# Designing a nanobody against an Actinomycetes ABM domain protein

The target is an ABM domain-containing protein from Actinomycetes, possibly a single domain of it: MSEARVRPGRFEAFHAMLVSAVREFPALHPGLLDHEVLLAPPDSVLYVSRWRDEKALAAYAGEGWRDQPVVLPGEEEYLAEPLRVRHFTRASLD

The starting binder is a 114-residue nanobody: QVQLVESGGGLVQVGGSLRLSCVVSGSTFIGGSIGWYRQAPGKRREMVADIFGLSYIKYAGSVKGRFTISRDNAKKTSYLQMNNVKPEDTGVYYCRLQQSLSYWGQGTQVTVSS

Predicted complex (target, then binder):
Amino acid sequence: MSEARVRPGRFEAFHAMLVSAVREFPALHPGLLDHEVLLAPPDSVLYVSRWRDEKALAAYAGEGWRDQPVVLPGEEEYLAEPLRVRHFTRASLD
Amino acid sequence: QVQLVESGGGLVQVGGSLRLSCVVSGSTFIGGSIGWYRQAPGKRREMVADIFGLSYIKYAGSVKGRFTISRDNAKKTSYLQMNNVKPEDTGVYYCRLQQSLSYWGQGTQVTVSS
């Protein structure tokens, strides 16, 4: 999960940029099971992705995947603060 | 280990063309972005072109319409096609792979002569 806090006045542009960057991921990354962009206007966006395993996630994100986000070219200009990355494991509801 | 090797630099006349190549090893290559940066003497290293995924591309304003970045994922190679070159394009050109970590090549010299 990648969490973005967006600068005032940049929310719509950031949303459009993020979608254009990630919409091709299913075709590019066979280990990606699903993904979504979650919006909390006026300033918060989450990109959530679910991967088959850590190897698939690392193939996308590289060696620093546990602690360092993958940043889009020019993404920083939209951000009020650095991206945060967090990792979760799905729990069964059974 | 991730390694990046640039090639294709050299002397080119104003208005001419040159194609740079960057071969990447030790990485899946597809994740993150692959880009080209340049540094002229006495100046900071600046972004020239960067491609994230398949089609998310950014260019520096000074090279738009003249330079084209591309990638060949099967060869783990990025290309920078430099057309209609100008004296201000002179510098050392570096390849960068940016995932969660960044990796740099050693650079290739491009010199534009009048």

Numbering is sequential along each chain, without antibody-specific conventions. The site includes the target's helical A21, E24, F25 and L28, its A59–W65 stretch, and its V70–P73 loop. Initially the binder's CDR2 covers the first helix and P73, while CDR1 and CDR3 meet the middle stretch.

All structures and binding outcomes here are computed, and none has been tested experimentally.

## Candidate 1

Problem: What does F52Y/L54S/Q98R/Q99N do to the starting design?

Solution: Predicted binding is improved, and all four replacements are kept. In CDR2, Y52 retains the target's F25, L72 and P73, exchanges A21 and V70 for L28, and hydrogen-bonds to H29. The smaller S54 gives up target L28. In CDR3, R98 rests on target V71 and forms a salt bridge with E76, while N99 adds target A61 to its G62 contact. The new polar pairings plausibly help, though no replacement is isolated.

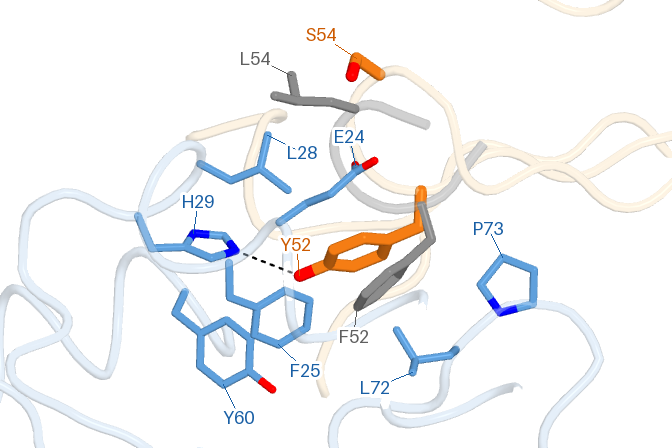
F52Y and L54S near target E24, F25, L28 and H29, with old side chains gray, new ones orange and target residues blue. Throughout, dashed lines are the polar contacts of just the one model drawn; only those that persist from model to model count as bonds in the text.

## Candidate 2

Problem: How does K58Y in CDR2 compare with the best design so far?

Solution: Predicted binding is essentially unchanged, so K58 stays. Lysine lies against target P73; tyrosine also reaches G74 and hydrogen-bonds to E77. Binder Y103 meanwhile loses its hydrogen bond to target E63. The added contacts bring no net gain.

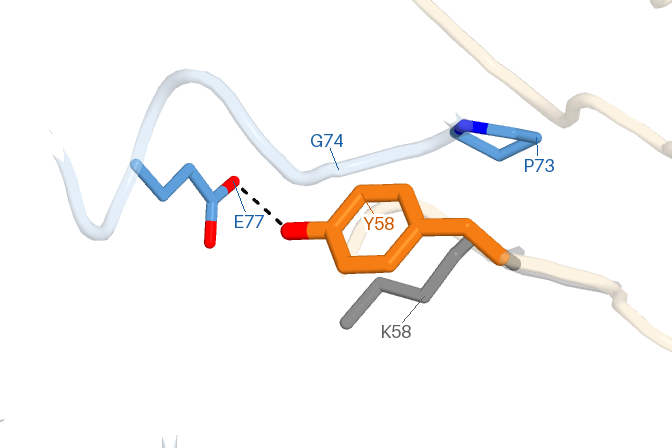
K58Y beside target P73, G74 and E77.

## Candidate 3

Problem: What follows from Y103N in CDR3?

Solution: It ranks far worse and is dropped. Y103 hydrogen-bonds to target E63, but with asparagine the complex has no dependable pose. That bond hardly explains the result, since candidate 2 loses it too. The ring may instead support the binder's own loop.

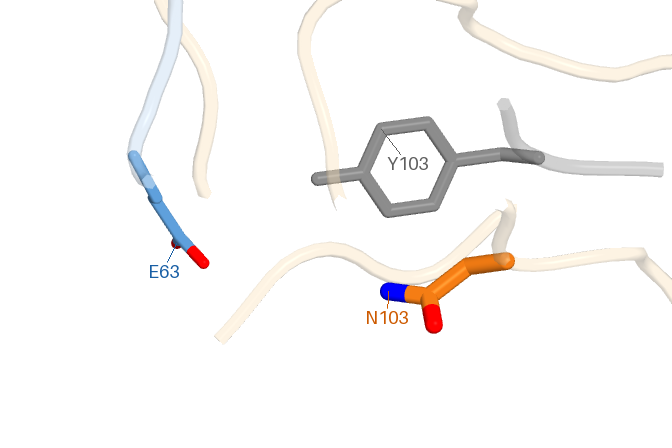
Y103N with target E63.

## Candidate 4

Problem: How does Y56A in CDR2 fare?

Solution: It scores above the best design so far and replaces it. Tyrosine contacts target M17, A21 and P73 and hydrogen-bonds to the P73 backbone; alanine keeps only A21. The bond from binder Y103 to target E63 also disappears. These losses do not explain the gain, although a smaller residue may let CDR2 settle more comfortably.

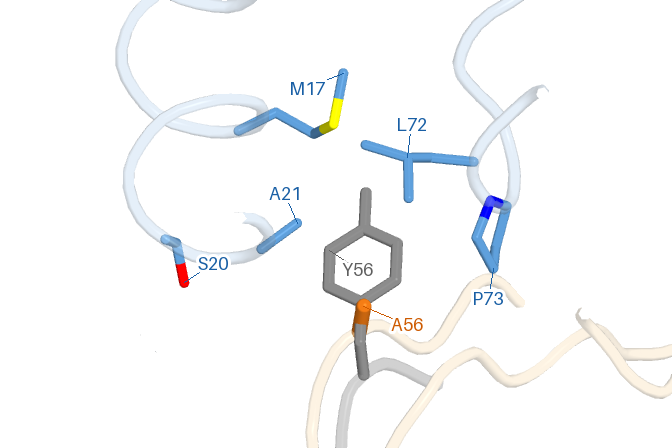
Y56A near target M17, A21 and P73.

## Candidate 5

Problem: What is the effect of S33M/D50F/N99I?

Solution: The calculation strongly disfavors it and finds no reliable placement, so it is discarded. Binder S33 and D50 sit against target P73, and N99 against A61 and G62. Larger or branched hydrophobic groups may crowd these close contacts.

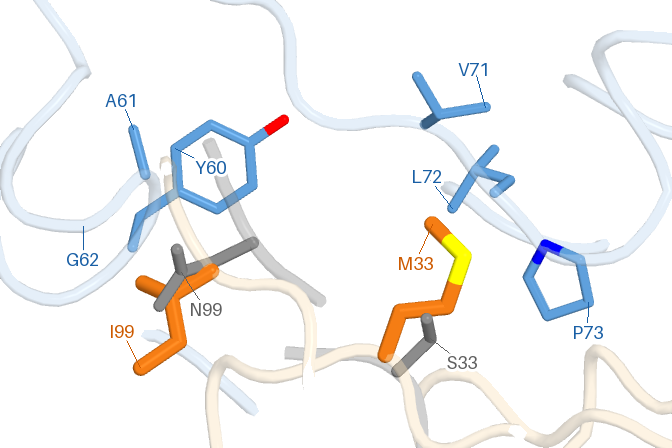
N99I and S33M laid onto the earlier design's pose, near target A61, G62 and P73.

## Candidate 6

Problem: Where does D50L/I51L/G53L/R98P rank?

Solution: Far lower, with an uncertain pose, and it is set aside. Binder D50 and I51 border target P73, while G53 grazes E24 and L28, where leucine may not fit. Proline cannot reproduce R98's salt bridge to target E76 and constrains CDR3. Any of these could contribute.

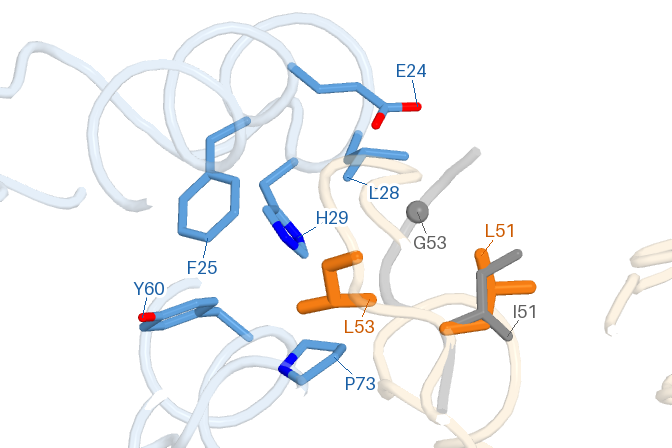
G53L and I51L overlaid on the earlier design's pose, near target E24, L28 and P73.

## Candidate 7

Problem: What happens with Y52R/K58R/N99R?

Solution: Predicted binding is greatly reduced, no credible pose emerges, and none is kept. Arginine seems a poor substitute for the Y52 ring amid target F25, L28, L72 and P73, and is much longer than N99 beside target A61 and G62. K58R preserves the charge that pairs with target E77 in the best design so far, but its separate effect is unknown.

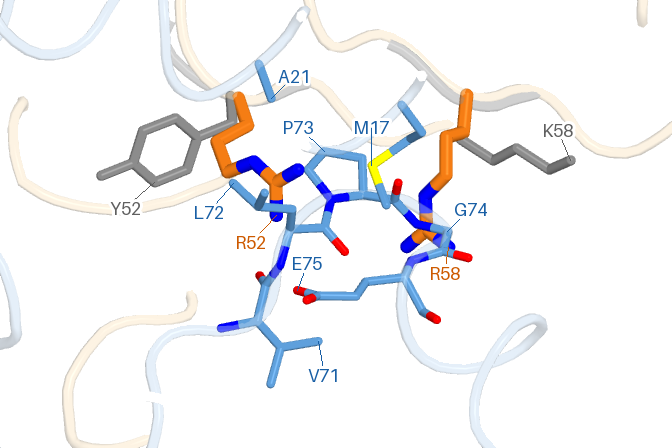
Y52R and K58R placed on the earlier design's pose, near target L72, P73 and G74.

## Candidate 8

Problem: How does the calculation treat G53D/S54P/I57L/R98Q?

Solution: It scores far below the best design so far, cannot be positioned reliably, and is dropped. Binder S54 now hydrogen-bonds to target E24 through both backbone and side chain, which proline cannot do, and D53 would put another acid nearby. Q98 lacks the charge for target E76. I57 only brushes target P73.

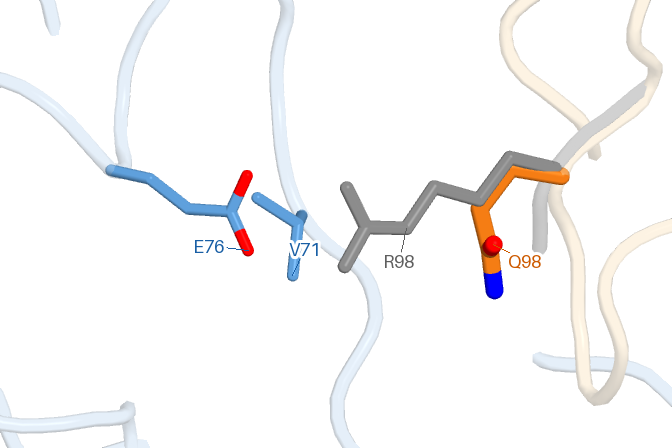
R98Q superimposed on the earlier design's pose, with target V71 and E76.

## Candidate 9

Problem: What comes of G31L/I57F/S100R/L101W?

Solution: It ranks much worse, its placement is unresolved, and it is discarded. Every replacement adds bulk: binder G31 lies near target H29, A59 and Y60, I57 near P73, and L101 on G64. S100 hydrogen-bonds to the target backbone at A61, G64 and W65, a snug arrangement that arginine would probably disrupt.

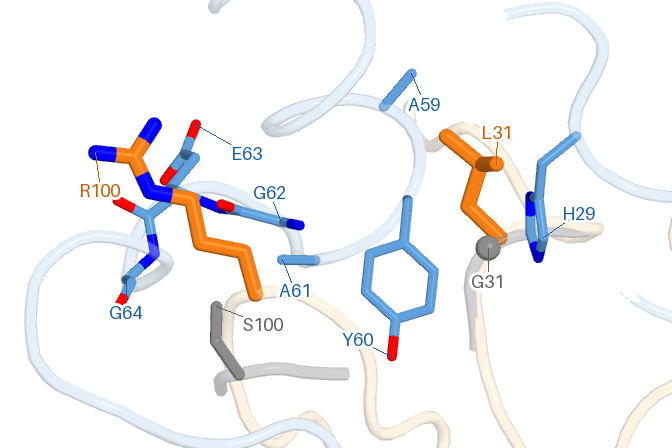
S100R and G31L laid onto the earlier design's pose, near target H29 and A59–G64.

## Candidate 10

Problem: How does I30N/S54P/I57T compare?

Solution: Predicted binding falls sharply, so it is not kept. In CDR1, N30 only skims target L28, where isoleucine makes firm contact. P54 presses against target E24 and L28 but loses serine's hydrogen bonds, and binder Y52 loses L28. T57, like isoleucine, remains marginal to target P73. The missing E24 bonds are a plausible cause, though not isolated.

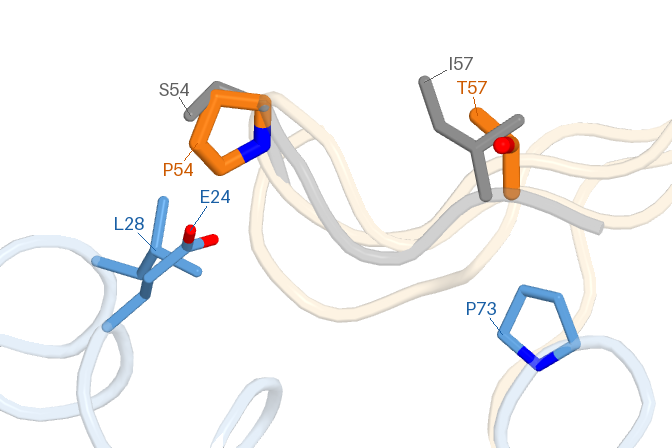
S54P and I57T with target E24, L28 and P73.

## Candidate 11

Problem: What does G31A in CDR1 do?

Solution: It ranks about level, and the best design so far stands. The added methyl turns glycine's faint contact with target Y60 into packing, while binder S100 loses its bond to the target's W65 backbone. There appears to be room for alanine, without a clear benefit.

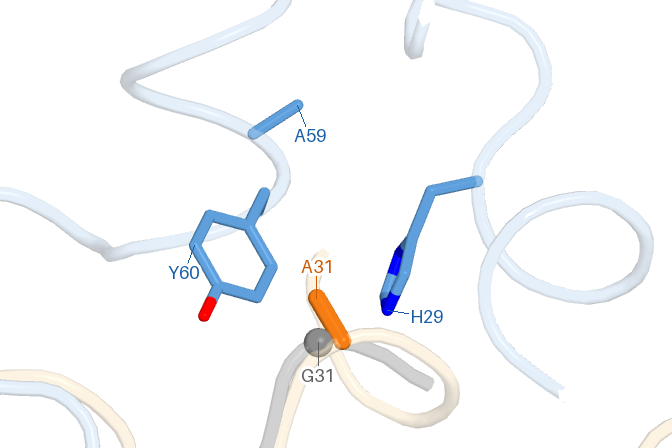
G31A near target H29, A59 and Y60.

## Candidate 12

Problem: How is S33E/D50T/S54D judged?

Solution: It is heavily disfavored, yields no trustworthy pose, and is dropped. Binder positions 33 and 50 both adjoin target P73, which offers glutamate no charge partner. D54 would replace a hydrogen-bond donor with an acid facing target E24, so repulsion may contribute.

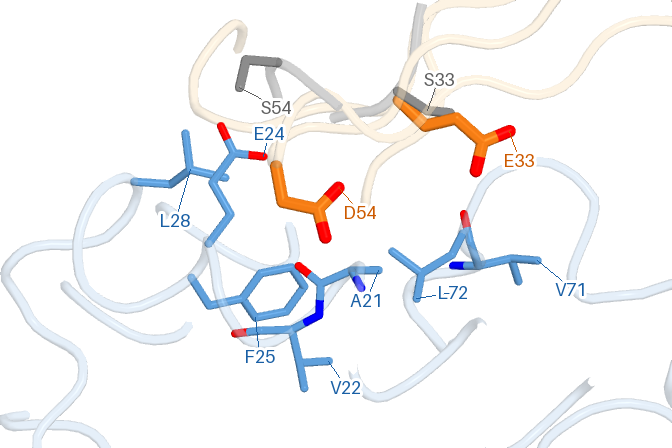
S54D and S33E overlaid on the earlier design's pose, near target E24, V71 and L72.

## Candidate 13

Problem: What is the outcome of Y52T/S54D/S100G/L101V?

Solution: It ranks far lower, with no convincing pose, and is set aside. T52 lacks the ring spanning target F25 to P73, and D54 again faces target E24. G100 removes a hydroxyl that binds the target backbone, and V101 shortens the side chain over target G64. Several supports are probably weakened together.

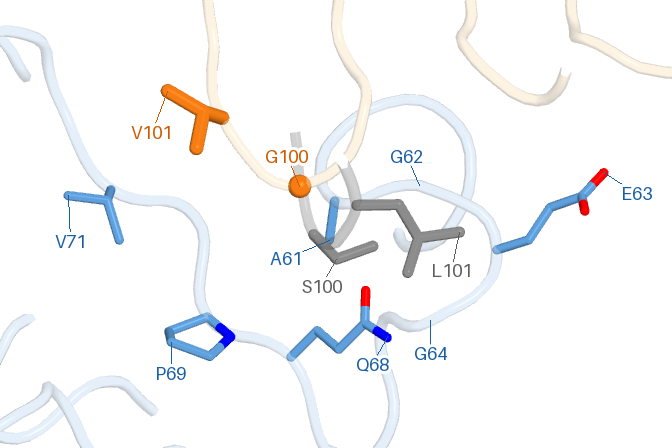
S100G and L101V near target A61–G64 and Q68.

## Candidate 14

Problem: How does R98M in CDR3 perform?

Solution: Predicted binding is reduced, so R98 stays. Methionine still lies on target V71 but cannot form the salt bridge with E76. Binder S100 also loses its bond to target W65, and L101 its contact with G64. This single replacement suggests that arginine's charged tip matters beyond its hydrocarbon stem.

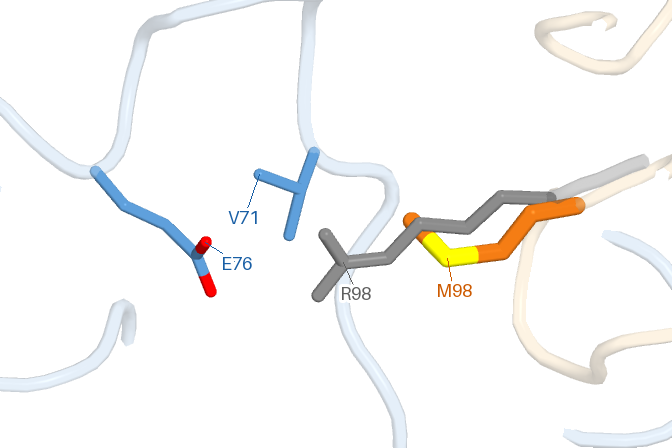
R98M with target V71 and E76.

## Candidate 15

Problem: What results from S33Y/Y52F/N99R?

Solution: It scores much lower, has no dependable placement, and is discarded. F52 cannot hydrogen-bond to target H29, but the starting design does find a pose with phenylalanine there. Added bulk at binder position 33, against target P73, or at 99, against A61 and G62, is therefore a likelier cause.

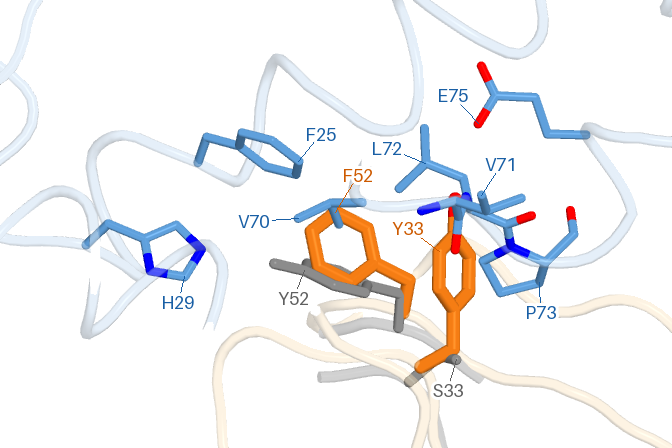
Y52F and S33Y placed on the earlier design's pose, near target F25, H29 and P73.

## Candidate 16

Problem: Where does L101G in CDR3 rank?

Solution: It ranks worse, and L101 is retained. Leucine covers target G64, whereas glycine makes no persistent contact, and binder N99 loses target G62. The side chain probably helps seat CDR3, and glycine may also loosen the loop.

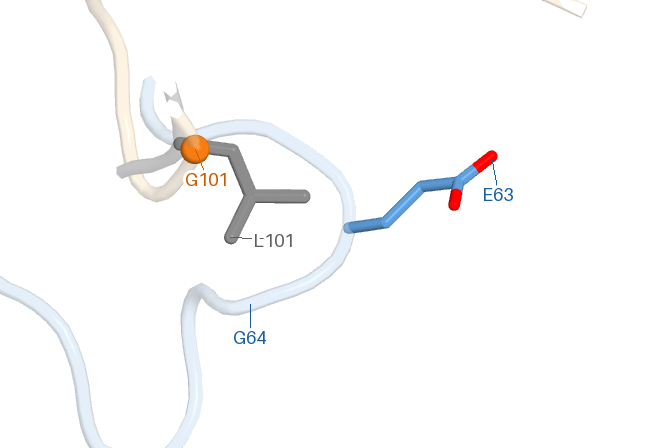
L101G beside target E63 and G64.

## Candidate 17

Problem: What does I30V/G31A/S55T do?

Solution: Predicted binding is improved, and all three replacements are carried forward. V30 touches target L28 more lightly than isoleucine, while A31 rests on target Y60. T55 keeps serine's hydrogen bond to target E24 and adds one through its backbone, and binder A56 gains contact with target P73. G31A alone is neutral, so the gain probably involves another replacement or the combination.

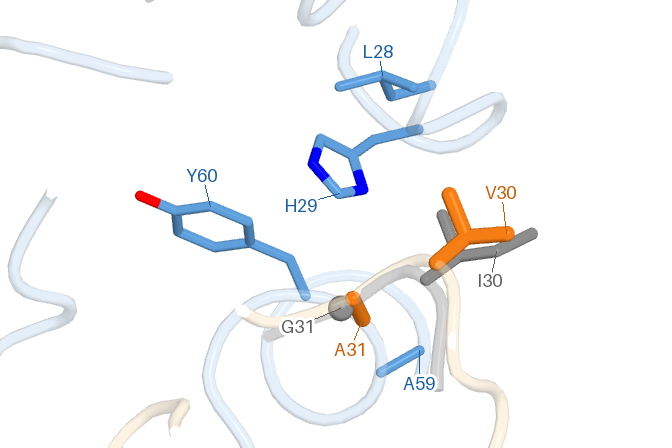
G31A and I30V near target L28, H29 and Y60.

## What this target wants

Candidate 17 is the best design overall, ranking far above the start with a confidently predicted interface. It carries I30V/G31A/F52Y/L54S/S55T/Y56A/Q98R/Q99N.

Final sequence: QVQLVESGGGLVQVGGSLRLSCVVSGSTFVAGSIGWYRQAPGKRREMVADIYGSTAIKYAGSVKGRFTISRDNAKKTSYLQMNNVKPEDTGVYYCRLRNSLSYWGQGTQVTVSS

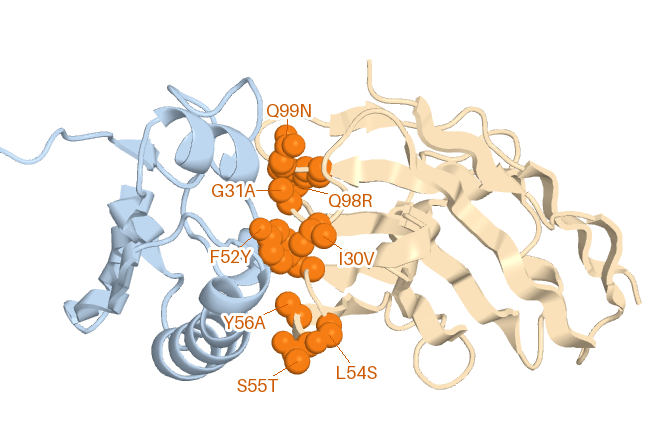
The final complex, with the target pale blue, the binder pale orange, and side chains that differ from the start as orange spheres.

In CDR2, the predictions favor tyrosine at 52, lying among target F25, L28, L72 and P73 and bonding to H29. Small hydroxyl residues at 54 and 55 suit target E24, and alanine is preferred to tyrosine at 56. Binder S33 and D50 border target P73, while K58 pairs with E77, though tyrosine ranks similarly there.

In CDR3, they favor arginine at 98 for target V71 and E76, compact polar N99 and S100 along the target's A61–W65 backbone, and leucine at 101 over G64. Single replacements support R98 and L101 directly and argue for keeping Y103, despite its lack of a final target contact.

The calculation disfavors combinations that put proline or aspartate at binder position 54, remove the ring at 52, or add large side chains at 31, 33, 53, 99 or 100. Those warnings come from grouped replacements, so each is less certain on its own.